Client: The target is a fibronectin type-III domain of human peripheral-type benzodiazepine receptor-associated protein 1: APLDVQIEPGPSPGILIISWLPVTIDAAGTSNGVRVTGYAIYADGQKIMEVASPTAGSVLVELSQLQLLQVCREVVVRTMSPHGESADSIPAPITPALAPA

The starting antibody Fv, numbered sequentially along each chain, is: VH: EVQLVESGGGVVQPGRSLRLSCAASGFTLEYSRIHWVRQAPGKGLEWVAVISGSRGTTYYADSVKGRFTISRDNSKSTLYLQMNNLRAEDTAVYYCARTAARLLTSGVGNGFEFAYWGQGTLVTVSS VL: QSVLTQPPSVSAAPGQKVTISCSGSSSNIGGRDVSWYQQLPGTAPKLLIYDNNHRPSGIPDRFSGSKSGTSATLGITGLQTGDEADYYCGTLGPNPGSYVFGGGTKLTVL

Consultant: Every structure and binding outcome here is predicted, not measured.

Client: The first mutant has VH Gly53 to Ser, Gly109 to Asn and Phe112 to Leu. Gly53 hydrogen-bonds to target Gln6, Gly109 in CDR-H3 pairs backbones with target Gly57 and Ser58, and Phe112 rests against target Leu21 and Pro22. Is it worth keeping?

Consultant: No, predicted binding declines, and no reliable pose emerges. Side chains replacing the glycines may obstruct close backbone contact.

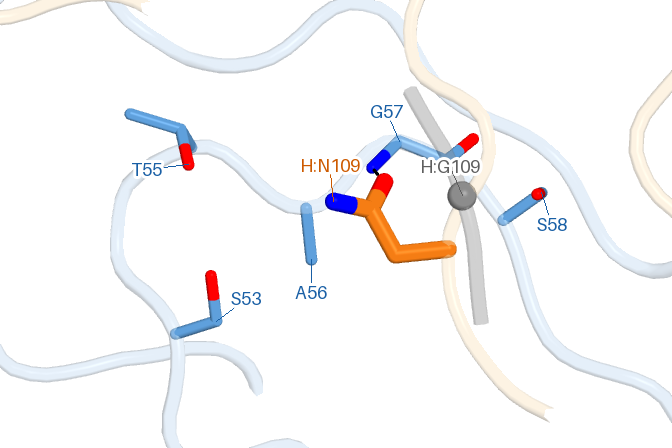
VH Gly109 to Asn near target Thr55 to Ser58, with old side chains gray, new ones orange and target residues blue. Here and below, any dashes link polar atoms that lie close in one sampled model; the text goes by what most predictions agree on, which may be fewer bonds.

Client: With VH Leu104 to Ile, VH Gly109 to Leu and VL Gly31 to Ala, would binding strengthen? Besides Gly109's pairing, Gly31 grazes target Ile25 and Thr55; Leu104 has no steady contact.

Consultant: No, it is predicted to weaken, with an uncertain pose. Crowding at VH 109 is again a suspect.

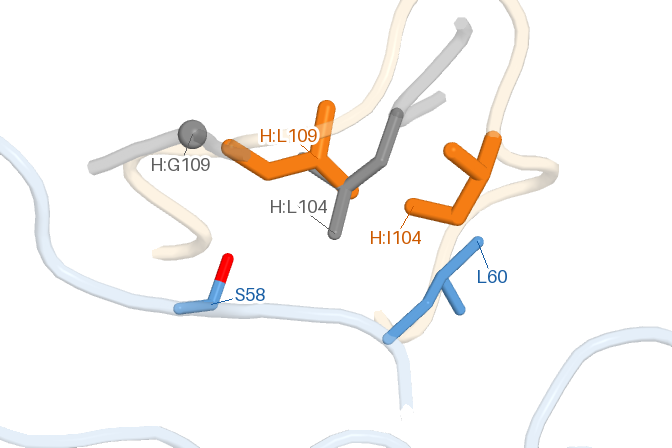
VH Gly109 to Leu and Leu104 to Ile near target Ser58 and Leu60.

Client: Do VH Asn110 to Phe, VL Gly31 to Lys and VL Pro96 to Gly reduce affinity? Asn110 skims the target around Trp20 and Thr55, Gly31 is peripheral, and Pro96 leans on target Leu3.

Consultant: Yes, predicted affinity falls, and placement is unclear. Phenylalanine may fit poorly where a small polar residue sat.

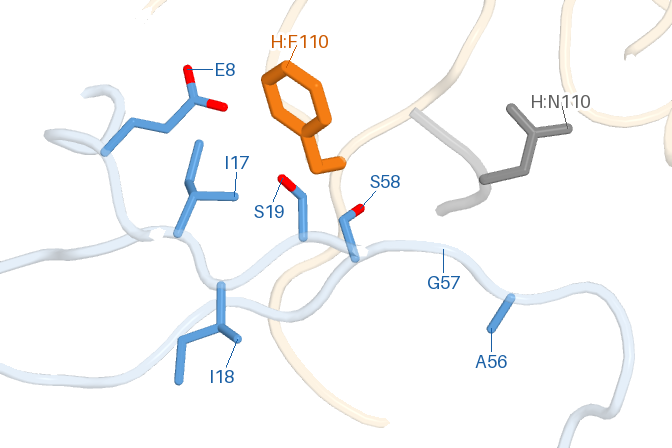
VH Asn110 to Phe, overlaid on the earlier pose, near target Ile17, Ser19 and Ser58.

Client: Next are VH Arg33 to Ala, Gly53 to Ala and Asn110 to Gln. Arg33, in CDR-H1, salt-bridges target Asp4 and contacts Gln6 and Ser19. Where does this land?

Consultant: Below the starting design, with no dependable predicted pose. Alanine cannot replace arginine's charge or hydrogen bonds, which probably contributes.

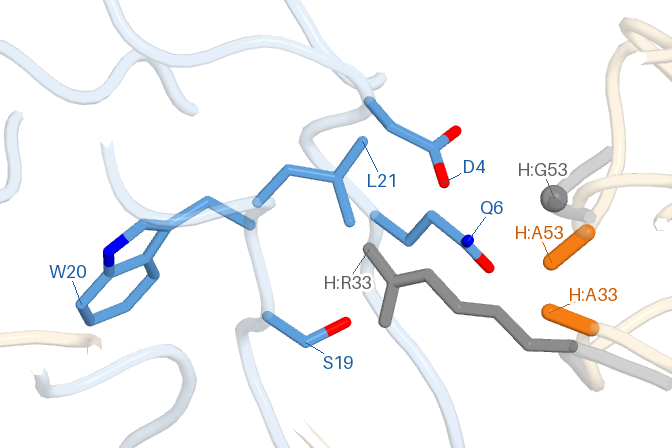
VH Arg33 to Ala and Gly53 to Ala, overlaid on the earlier pose, near target Asp4, Gln6 and Ser19.

Client: Consider VH Tyr59 to Phe, Gly107 to Trp and Gly109 to Asn. Tyr59 touches target Leu21, and Gly107 pairs backbones with target Leu60. Less avid, or more?

Consultant: Less avid in the predictions, with no settled pose. Both glycines bond along one target stretch, where bulk could disturb the pairing.

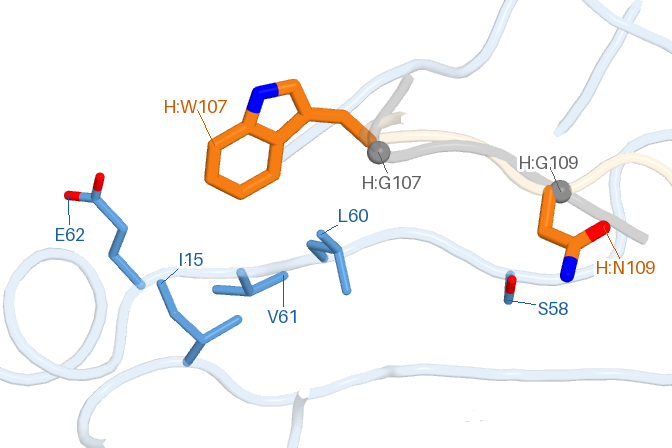
VH Gly107 to Trp and Gly109 to Asn near target Ser58, Leu60 and Glu62.

Client: Do VH Thr28 to Ser, VH Phe112 to His and VL Pro96 to Lys outperform the start? Thr28 has no steady contact, Phe112 covers target Leu21 and Pro22, and Pro96 meets target Leu3.

Consultant: Yes, by a large predicted margin, making this the current lead. His112 still touches target Leu21 and adds a hydrogen bond to the Trp20 backbone; Lys96 keeps Leu3, and Ser28 stays uninvolved. VH Asn110 and VL Ser26 gain bonds to the backbones of target Thr55 and Ala27, respectively. A ring that both packs and hydrogen-bonds plausibly suits this spot, though no substitution is isolated.

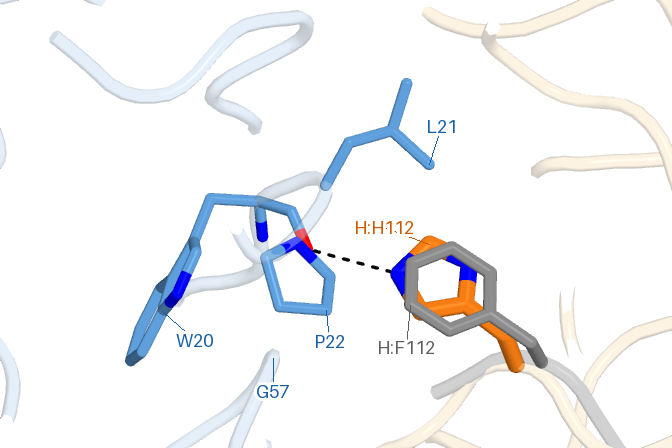
VH Phe112 to His near target Trp20, Leu21 and Pro22.

Client: Would VH Arg55 to Lys, VH Ala101 to Gly and VL Asp33 to Ser be worth adopting? Arg55 brushes target Ile90 and Pro91, Ala101 contacts target Ile17, and Asp33 hydrogen-bonds to target Thr55.

Consultant: No, predicted binding declines sharply, leaving the pose doubtful. Glycine removes the methyl against Ile17, and serine may not reach Thr55.

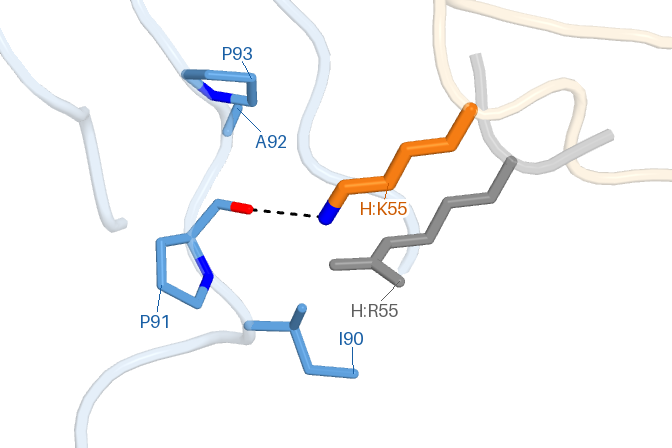
VH Arg55 to Lys near target Ile90 and Pro91.

Client: With VH Ile34 to Met, Arg102 to Gly and Glu113 to Ser, would binding strengthen? Among these, only Arg102 reaches the target, lightly, at Pro9 to Pro11 and Ile17.

Consultant: Yes, it is predicted to strengthen, and this becomes the current lead. Gly102 just grazes Ile17; Met34 and Ser113 make no steady contact. VH Ala101 trades its Ile17 contact for a backbone hydrogen bond to target Ser58. CDR-H3 may settle differently, but the contacts single out no cause.

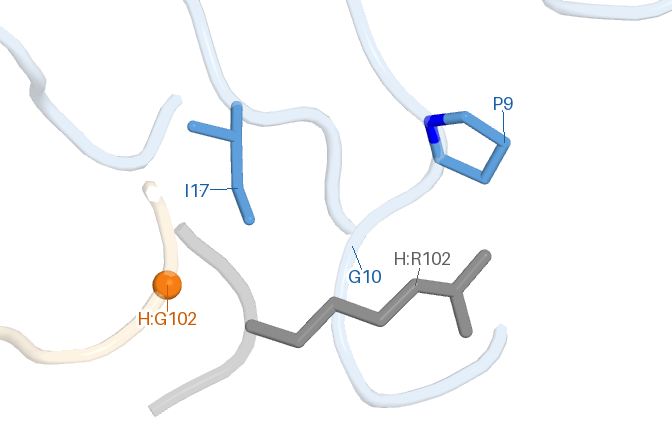
VH Arg102 to Gly near target Pro9, Gly10 and Ile17.

Client: Do VH Ser52 to Thr, VL Ser26 to Pro and VL Gly30 to Ile reduce affinity? Ser52 skims target Asp4 and Gln6, Ser26 bonds to target Ala27's backbone, and Gly30 lies near Ala27.

Consultant: Yes, predicted affinity drops greatly. Thr52 bonds to Gln6, and Pro26 and Ile30 pack against Ala27, but proline cannot donate the old hydrogen bond. VH Ala101 loses its bond to target Ser58, and VH Tyr31 leaves target Glu8 and Pro9. The added packing apparently cannot compensate.

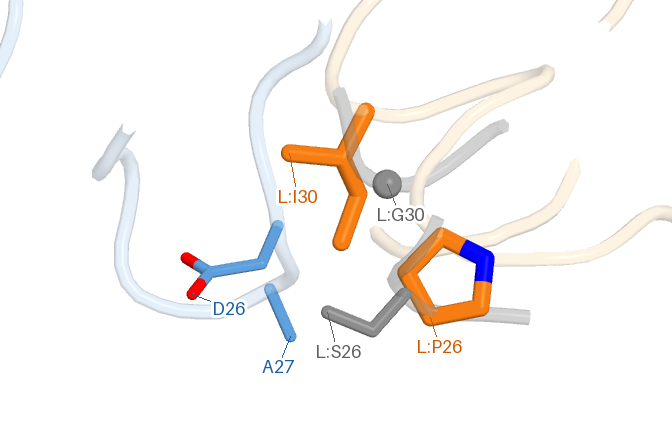
VL Ser26 to Pro and Gly30 to Ile near target Asp26 and Ala27.

Client: Where do the reversions VH Gly102 to Arg, VH His112 to Phe and VL Lys96 to Pro land? His112 bonds to target Trp20; the other two touch only lightly.

Consultant: Far below the current lead, with no reliable predicted pose. This suggests at least one of these positions matters to the earlier gains; phenylalanine cannot make histidine's side-chain hydrogen bond.

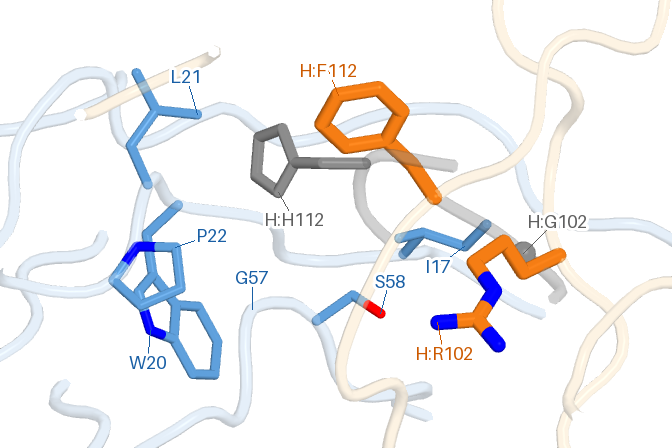
VH His112 to Phe and Gly102 to Arg near target Ile17, Trp20 and Leu21.

Client: Are VH Arg55 to Gly, VH Val108 to Ser and VL Asp33 to Gly less or more avid? Arg55 is marginal, Val108 sits against target Val51, and Asp33 holds target Thr55.

Consultant: Much less avid, as modelled, with uncertain placement. Losing both a hydrophobic contact and a hydrogen-bonding side chain could explain it.

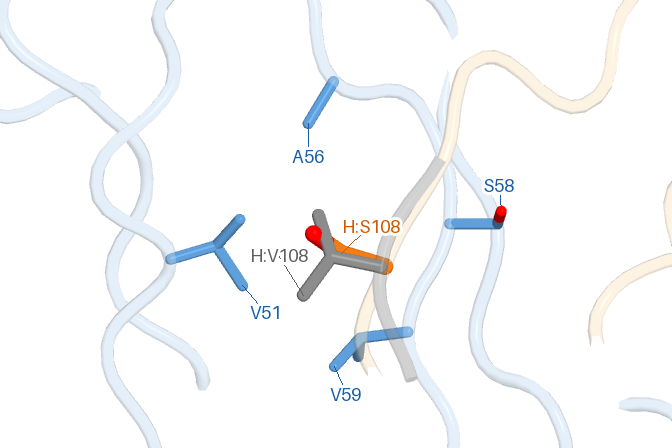
VH Val108 to Ser near target Val51 and Val59.

Client: Do VH Arg55 to Thr, VH Gly109 to Gln and VL Gly31 to Asp outperform the current lead? Of these, only Gly109 bonds to the target, at Gly57 and Ser58.

Consultant: No, they are predicted to underperform badly, without a clear pose. Like asparagine and leucine, glutamine may be too large at VH 109.

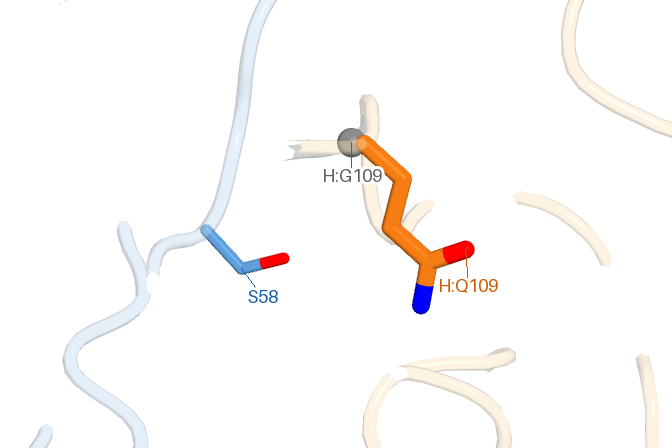
VH Gly109 to Gln beside target Ser58.

Client: Are VH Ala101 to Ser, VL Ser26 to Asp and VL Leu92 to Phe worth keeping? Ala101 bonds to target Ser58, Ser26 to target Ala27, and Leu92 rests on target Pro22.

Consultant: No, predicted binding declines steeply. Ser101 bonds to target Glu8 and touches Ile17, Asp26 meets the target's own Asp26, and Phe92 covers target Leu21 and Pro22. The bonds to Ser58 and Ala27 disappear, as does VH Asn110's to target Thr55. Those losses, and perhaps repulsion between the aspartates, likely outweigh the additions.

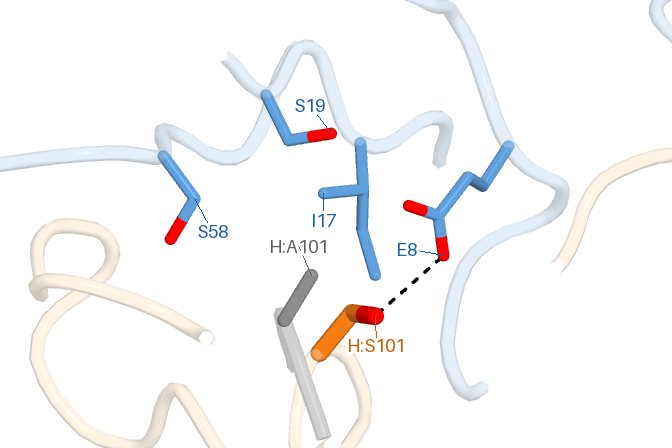
VH Ala101 to Ser near target Glu8, Ile17 and Ser58.

Client: With VH Arg33 to Lys, VH Gly111 to Asp and VL Arg32 to Tyr, would binding strengthen? Arg33 now salt-bridges target Asp4 and Glu8, Gly111 grazes target Ser58, and Arg32 hydrogen-bonds to target Pro22, Val23 and Thr24.

Consultant: No, it is expected to weaken greatly, and the pose is unresolved. Arginine's branched tip bonds to several partners at once, which lysine and tyrosine probably cannot match.

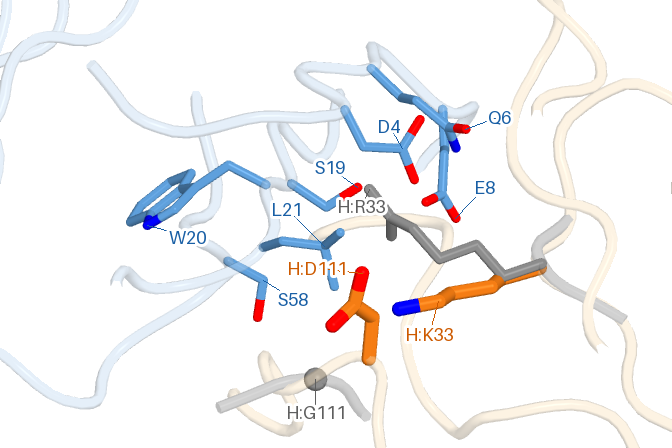
VH Arg33 to Lys and Gly111 to Asp, overlaid on the earlier pose, near target Asp4, Glu8 and Ser58.

Client: Do VH Arg55 to Gly, VL Arg32 to Tyr and VL Gly97 to Tyr reduce affinity? Arg32 holds that same loop, while Arg55 brushes target Pro91 and Gly97 target Leu21.

Consultant: Yes, predicted affinity falls sharply, with no trustworthy pose. Losing Arg32's bonds is a plausible cause, although every mutant replacing VH Arg55 also fares poorly.

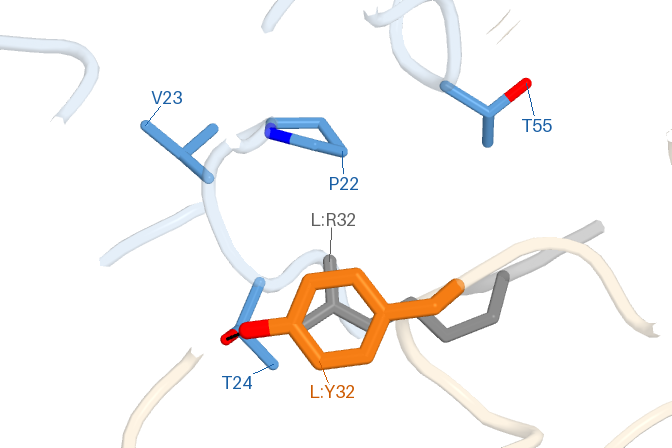
VL Arg32 to Tyr near target Pro22, Val23 and Thr24.

Client: Where do VH Arg33 to Lys, Gly109 to Ile and Asn110 to Tyr land? Arg33 bridges the target's Asp4 and Glu8, while Gly109 and Asn110 bond along target Thr55 to Ser58.

Consultant: Far below the current lead in the predictions, with placement undetermined. Two hydrogen-bond networks are probably disturbed together.

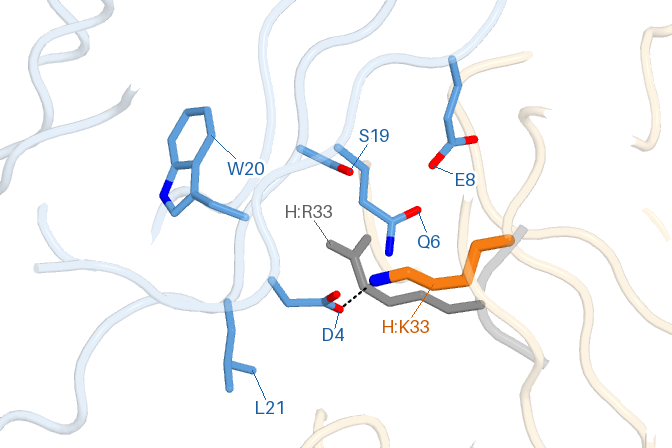
VH Arg33 to Lys near target Asp4, Gln6 and Glu8.

Client: Which design is best overall, and what does this target want?

Consultant: The current lead, with a confidently modelled interface and far better predicted binding than the start. It carries VH Ser28, Met34, Gly102, His112 and Ser113, plus VL Lys96: VH: EVQLVESGGGVVQPGRSLRLSCAASGFSLEYSRMHWVRQAPGKGLEWVAVISGSRGTTYYADSVKGRFTISRDNSKSTLYLQMNNLRAEDTAVYYCARTAAGLLTSGVGNGHSFAYWGQGTLVTVSS VL: QSVLTQPPSVSAAPGQKVTISCSGSSSNIGGRDVSWYQQLPGTAPKLLIYDNNHRPSGIPDRFSGSKSGTSATLGITGLQTGDEADYYCGTLGPNKGSYVFGGGTKLTVL

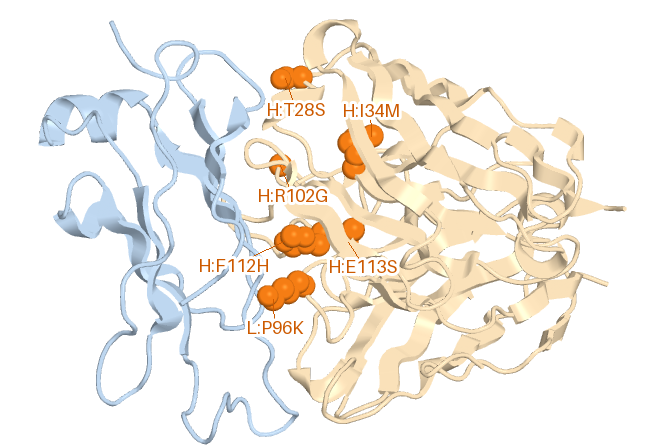
The final complex, with the target pale blue, the binder pale orange and side chains differing from the start as orange spheres.

Consultant: Substitutions always come in groups, so individual preferences remain inferences. The predictions favor a CDR-H3 that bonds closely along target Thr55 to Leu60, with glycines at VH 107 and 109, alanine at 101 and asparagine at 110. They favor arginine at VH 33 for the acidic target Asp4 and Glu8, and at VL 32 for the target's Pro22 to Thr24 loop. VH His112 offers a polar ring to target Trp20 and Leu21, while VL Ser26 and Asp33 hydrogen-bond to target Ala27 and Thr55. Hydrophobic packing comes from VH Val108 on target Val51, VL Leu92 on Pro22, and VH Tyr31 around Pro9 and Leu98.

They disfavor bulk at VH 107, 109 and 110, replacing either of those arginines, and trading hydrogen bonds to the target's backbone for extra packing.